The target was a glutaredoxin domain-containing protein from Actinomycetes.

Target sequence: MSDTPRPTVYGTGWCPDVARSRALLDRRGIAYDYVDVDADRAAAKRVYRLQRGTRRVPTIVLADGTVLVEPTDDELAAALDTRT

Starting minibinder: NNGNEDEPFSDEALNREYARTMRLVERIVRREGVSAAEAGEAAIRFDDRVEAGGMTRRAIRRAARRFFREARRLGVSEASIALLRREIRRFLAQ

All structures and outcomes described here were predicted by computation, and none was measured in an experiment.

## Candidate 1: Leu14Lys

Leu14Lys, in the binder's first helix, greatly underperformed the starting design in silico. Leu14 had rested against target Arg41, whereas the lysine variant could not be placed reliably on the target. A positive charge beside that arginine probably replaced useful packing with repulsion. The starting design remained the reference, the running best on which each candidate was built and against which it was judged.

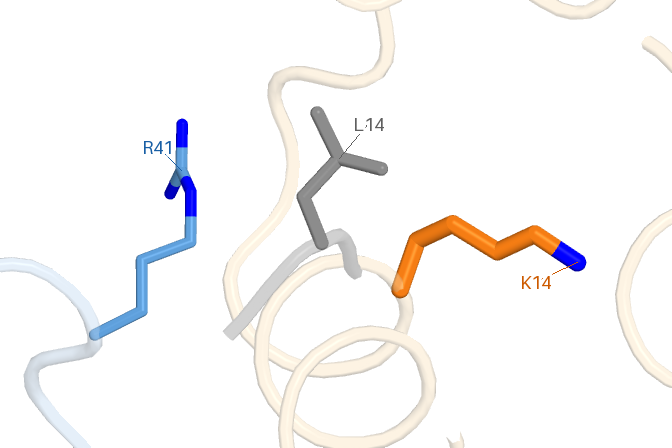
Leu14Lys is overlaid on the earlier pose beside target Arg41, with the old side chain gray, the new one orange and the target blue. These views use one predicted model apiece and draw its polar contacts as dashes; the description keeps to bonds found in a majority of the models.

## Candidate 2: Arg23His and Ile44Gln

The calculation strongly disfavored Arg23His with Ile44Gln, and neither was kept. Binder Arg23 had formed a salt bridge with target Asp38, though close to the like-charged target Arg55. Ile44, in the binder's second helix, had packed against target Lys45, Tyr48 and Arg49. No dependable complex emerged. Losing the salt bridge or making a hydrophobic contact polar could each have been responsible.

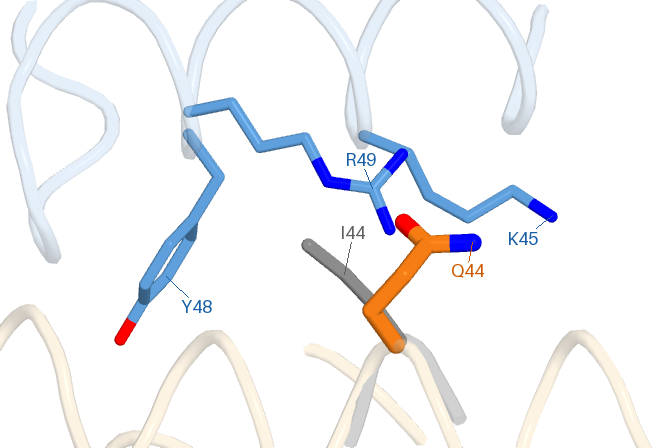
Ile44Gln is overlaid on the earlier pose near target Lys45, Tyr48 and Arg49.

## Candidate 3: Tyr18Phe

Predicted affinity was higher with Tyr18Phe, which became the reference. Both versions of this first-helix ring lay against target Arg41, Ala44 and Lys45, suggesting that the site needed only the ring's nonpolar surface. Elsewhere, binder Glu26 gained a hydrogen bond to target Tyr48 and binder Ala37 met target Arg52, while binder Ala36 and Ile44 lost their contacts with that tyrosine. These mixed shifts gave no single explanation for the gain.

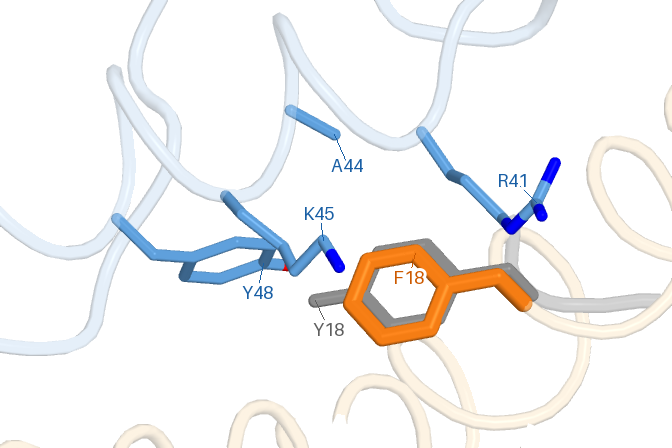
Tyr18Phe is shown with target Arg41, Ala44, Lys45 and Tyr48.

## Candidate 4: Gly40Val and Ile44Phe

Together, Gly40Val and Ile44Phe outperformed the reference in silico, and both second-helix replacements were carried forward. Binder Gly40 had made no lasting contact, but valine reached target Tyr48 and Gly53. One turn along, phenylalanine kept isoleucine's contacts with target Lys45 and Arg49 and restored packing against Tyr48. The larger hydrophobic side chains plausibly filled space around the tyrosine, although neither could be credited alone. Some contacts disappeared, including the salt bridge from binder Glu51 to target Lys45.

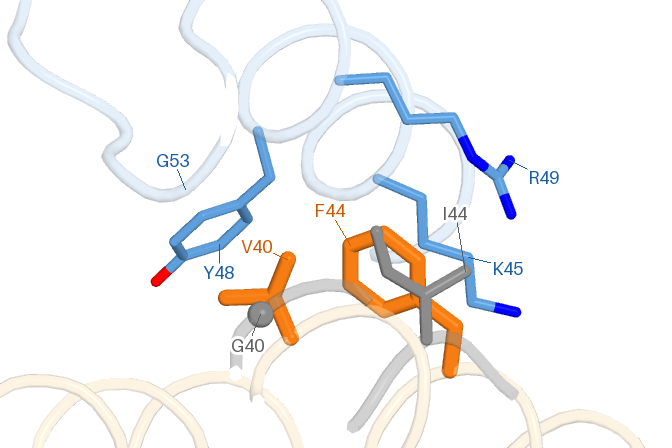
Ile44Phe and Gly40Val appear with target Lys45, Tyr48, Arg49 and Gly53.

## Candidate 5: Val40Gly and Ala52Arg

Predicted affinity was much lower after Val40Gly and Ala52Arg, so the reference stood. Glycine only grazed target Tyr48, giving up valine's packing there and at target Gly53. Binder position 52 had no persistent target contact as either alanine or arginine. Lost packing was the more direct explanation, but adding positive charge to a binder facing a basic surface may also have mattered.

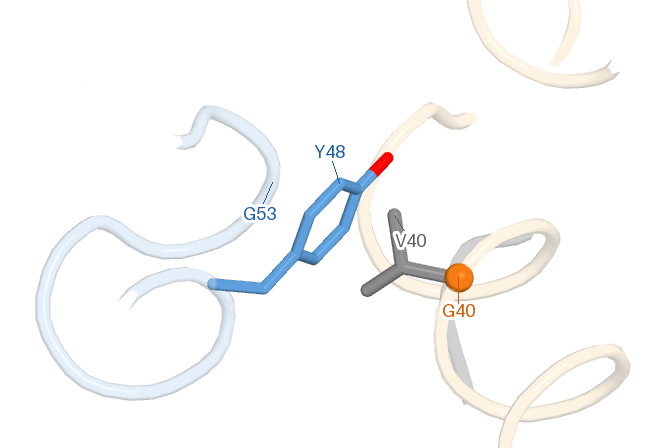
Val40Gly is drawn beside target Tyr48 and Gly53.

## Candidate 6: Phe44Asp

Phe44Asp was predicted to be severely damaging and was discarded. The binder's ring had covered target Lys45, Tyr48 and Arg49, and with aspartate no convincing binding arrangement was found. An acid might seem suited to lysine and arginine, but their long side chains also offer hydrocarbon surface. This position apparently depended on covering that surface and the neighboring tyrosine, which a short carboxylate could not do.

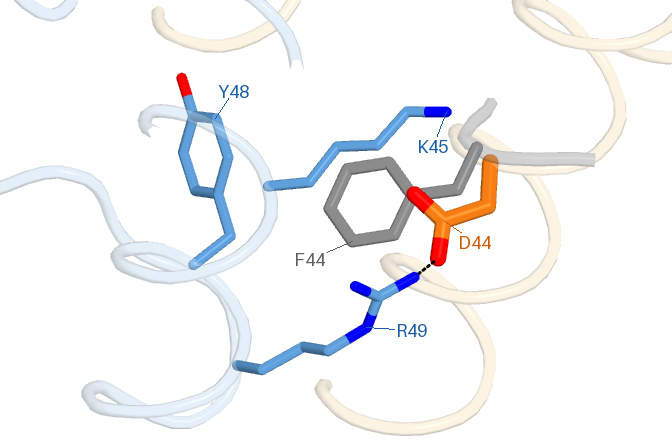
Phe44Asp is shown among target Lys45, Tyr48 and Arg49.

## Candidate 7: Asn15Arg and Glu41Met

Asn15Arg with Glu41Met underperformed by a wide margin in silico and was dropped. In the binder's first helix, Asn15 had hydrogen-bonded to the backbone of target Ala39 and Arg41, and to the Arg41 side chain. In the second, binder Glu41 had paired with target Arg49. The variant's placement was uncertain. A bulky cation probably fitted poorly beside Arg41, and methionine could not maintain a salt bridge, but the effects were not separated.

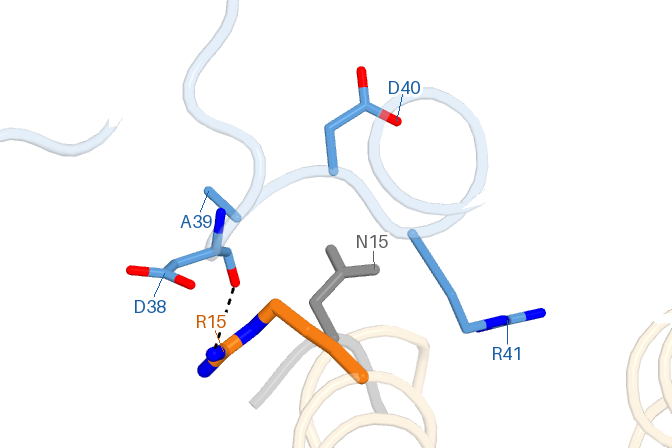
Asn15Arg appears alongside target Asp38, Ala39, Asp40 and Arg41.

## Candidate 8: Ala37Gln and Glu51Phe

The second-helix replacements Ala37Gln and Glu51Phe were disfavored by the calculation, leaving the reference unchanged. Glutamine packed against target Arg52, which alanine had only brushed. Phenylalanine, however, exchanged binder Glu51's salt bridge with target Arg41 for a glancing contact, and binder Leu14 also lost touch with that arginine. The added packing seemingly failed to offset the losses around Arg41.

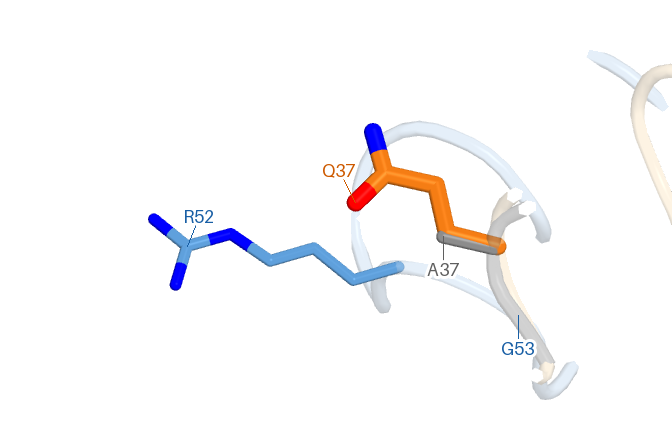
Ala37Gln is drawn with target Arg52 and Gly53.

## Candidate 9: Asp11Gln and Asn15Glu

Combining Asp11Gln and Asn15Glu in the first helix gave far lower predicted affinity, and the pair was set aside. At binder position 11, a salt bridge to target Arg41 became a hydrogen bond. Binder Glu15 formed its own salt bridge with Arg41 and still bonded to its backbone, but the hydrogen bond to target Ala39 vanished, as did binder Leu14's packing. A new charge pair was therefore no guarantee of improvement. The missing charge at 11 or the extra length at 15 may have been costly.

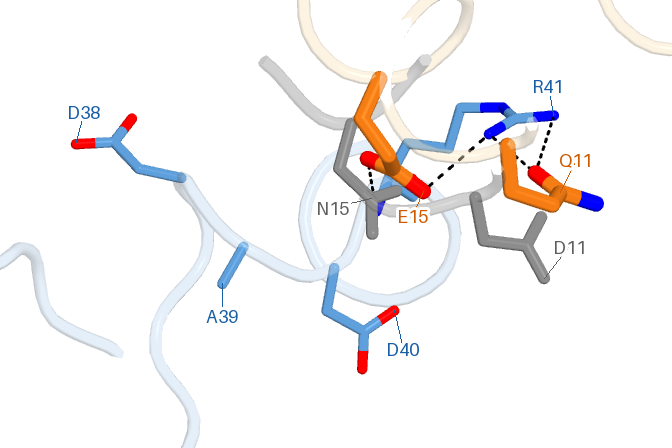
Asn15Glu and Asp11Gln are shown with target Asp38, Ala39, Asp40 and Arg41.

## Candidate 10: Ala36His and Phe44Asp

The calculation heavily disfavored Ala36His with Phe44Asp, so neither was adopted. Ala36, in the binder's second helix, had sat against target Gly53, and binder Phe44 against target Lys45, Tyr48 and Arg49. The variant yielded no trustworthy complex. Because Phe44Asp alone had already had this effect, the result revealed little about histidine at position 36.

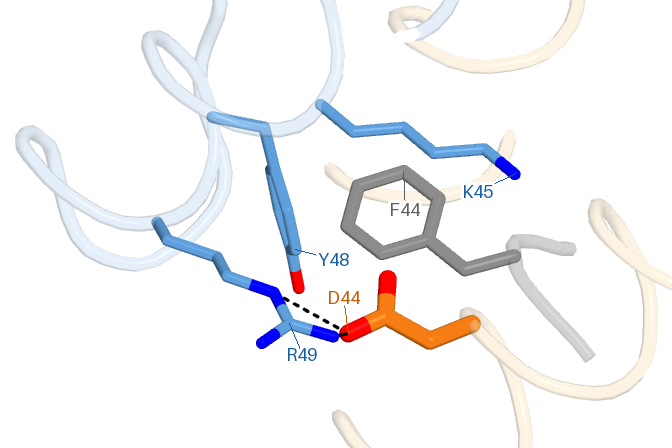
Phe44Asp is pictured near target Lys45, Tyr48 and Arg49.

## Candidate 11: Met22Phe

Met22Phe sharply underperformed the reference in silico and was not retained. Met22 had reached from the binder's first helix to target Tyr48, but with phenylalanine the binding geometry could not be established. Both residues are hydrophobic, so shape was the likelier issue: flexible methionine could adapt to a space that might not accommodate a rigid ring.

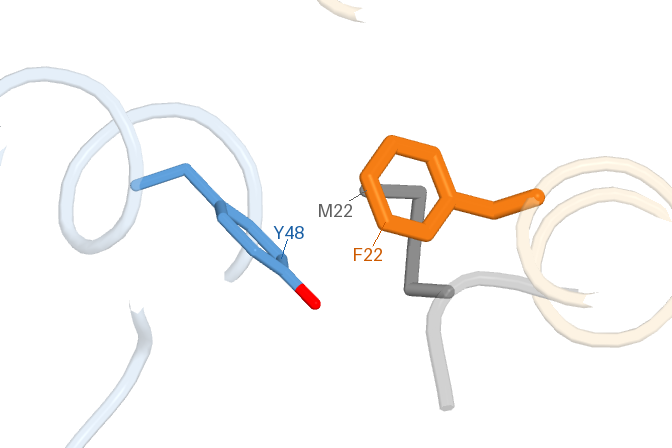
Met22Phe is shown next to target Tyr48.

## Candidate 12: Met22Tyr and Phe44Trp

Met22Tyr with Phe44Trp was predicted to be highly damaging, and the reference was kept. Both original binder residues had touched target Tyr48, and enlarging them left no reliable model of the complex. Crowding around the tyrosine was a reasonable inference, consistent with Met22Phe. Since a ring at position 22 might have sufficed to cause the loss, tryptophan's own effect remained unknown.

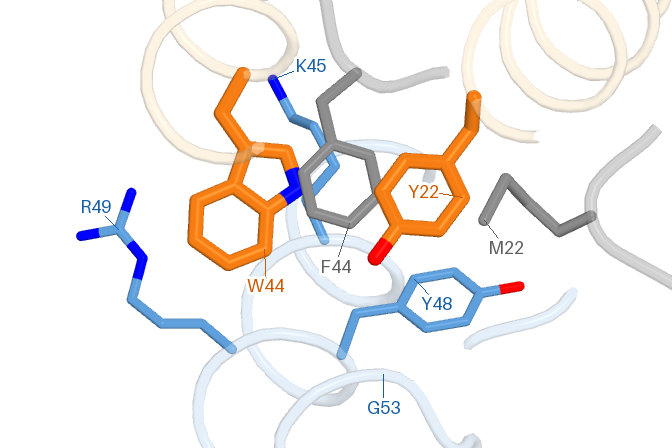
Phe44Trp and Met22Tyr appear with target Lys45, Tyr48, Arg49 and Gly53.

## Candidate 13: Arg23Lys and Val40Ala

Arg23Lys with Val40Ala was predicted to be tolerated, roughly matching the reference without displacing it. In this reference, binder Arg23 lay near the positive target Arg55, whereas lysine made no sustained contact. Binder Ala40 gave up valine's packing against target Tyr48 and only skimmed target Gly53. Relief of repulsion may have balanced the reduced packing, or both changes may simply have mattered little.

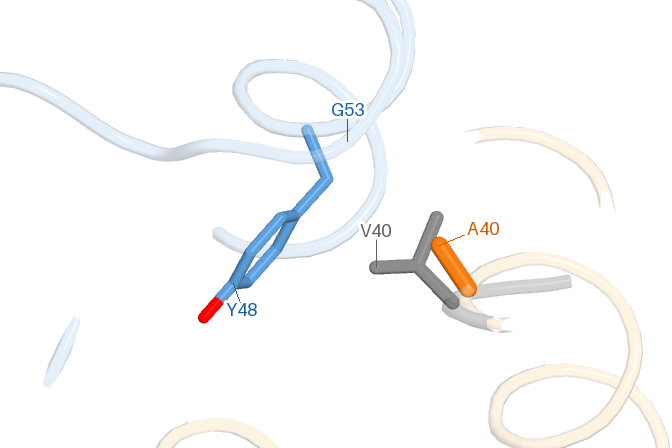
Val40Ala is drawn near target Tyr48 and Gly53.

## Candidate 14: Asn15Ala

With Asn15Ala, predicted affinity was much lower, and the replacement was rejected. Alanine still touched target Ala39 but could not reproduce asparagine's hydrogen bonds to Ala39 and Arg41. The salt bridge from binder Asp11 to target Arg41 disappeared too. This single replacement suggested that a polar group at position 15 helped organize the surrounding contacts.

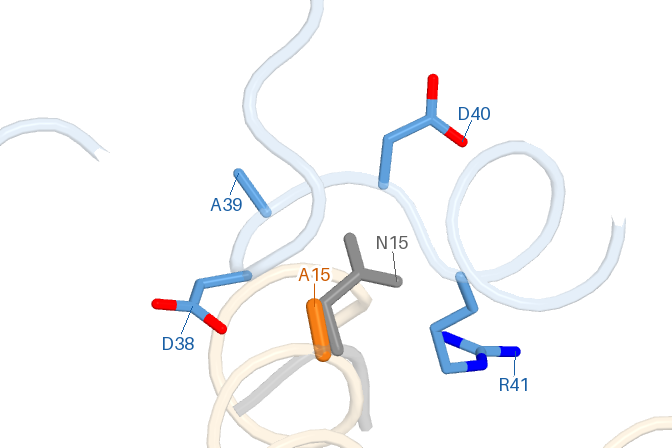
Asn15Ala is shown beside target Asp38, Ala39, Asp40 and Arg41.

## Candidate 15: Asn15Asp and Ala42Val

Asn15Asp with Ala42Val was predicted to be advantageous, and both entered the reference. Binder Asp15 lost the hydrogen bond to target Ala39, but packed against target Ala39 and Asp40, kept the bond to the Arg41 backbone and added a salt bridge with that arginine. Aspartate plausibly helped by supplying negative charge while preserving asparagine's size. Position 42, in the binder's second helix, had no regular target contact before or after, although an indirect contribution could not be excluded.

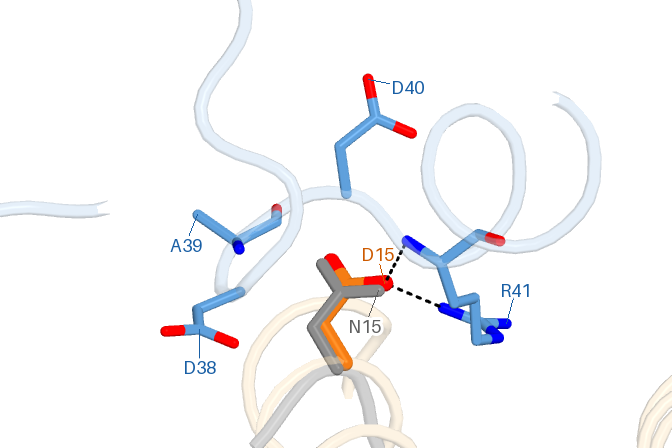
Asn15Asp is pictured with target Asp38, Ala39, Asp40 and Arg41.

## Candidate 16: Phe44Leu

Phe44Leu underperformed in silico, so phenylalanine stayed. Leucine contacted the same target residues, Lys45, Tyr48 and Arg49, so the identity of its partners did not explain the decline. A broad, flat ring may have covered them better. Other contacts also shifted: binder Phe18 traded target Ala44 for Tyr48, binder Asp48 gained a salt bridge with target Arg49, and binder Arg23 lost its bridge to target Asp38.

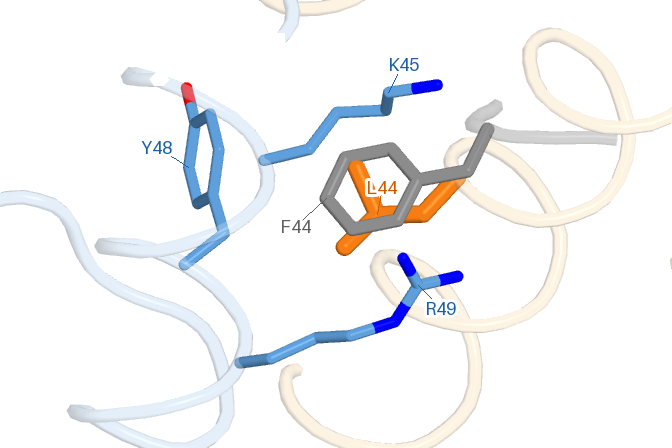
Phe44Leu appears among target Lys45, Tyr48 and Arg49.

## The resulting design

Candidate 15 was the best design overall and far outperformed the starting minibinder in silico. It carried Asn15Asp, Tyr18Phe, Gly40Val, Ala42Val and Ile44Phe, and its interface was predicted with confidence.

Final sequence: NNGNEDEPFSDEALDREFARTMRLVERIVRREGVSAAEAVEVAFRFDDRVEAGGMTRRAIRRAARRFFREARRLGVSEASIALLRREIRRFLAQ

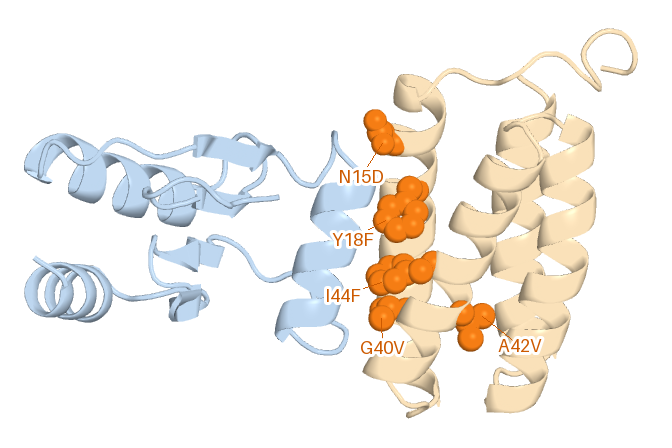
The whole final complex is shown with the target pale blue, the binder pale orange and side chains that differ from the start as orange spheres.

The predictions favored a binder with hydrophobic packing flanked by acids facing the target's basic residues. Binder Asp11, Asp15, Asp47 and Glu51 paired with target Arg41, binder Asp47 and Asp48 with target Lys45, and binder Glu41 with target Arg49. Position 15 did best with a short hydrogen-bonding side chain, aspartate in the leading design.

For packing, the predictions favored binder Leu14 and Phe18 against target Arg41, and flexible Met22, compact Val40 and aromatic Phe44 from the binder around target Tyr48. Alanine at position 40 was tolerated alongside Arg23Lys.

The clearest things to avoid were lysine at binder position 14, alanine at 15, phenylalanine at 22, and aspartate or, less severely, leucine at 44. Paired replacements also argued, with less certainty, against long side chains at 15, glycine at 40, and removing the acids at 11, 41 and 51.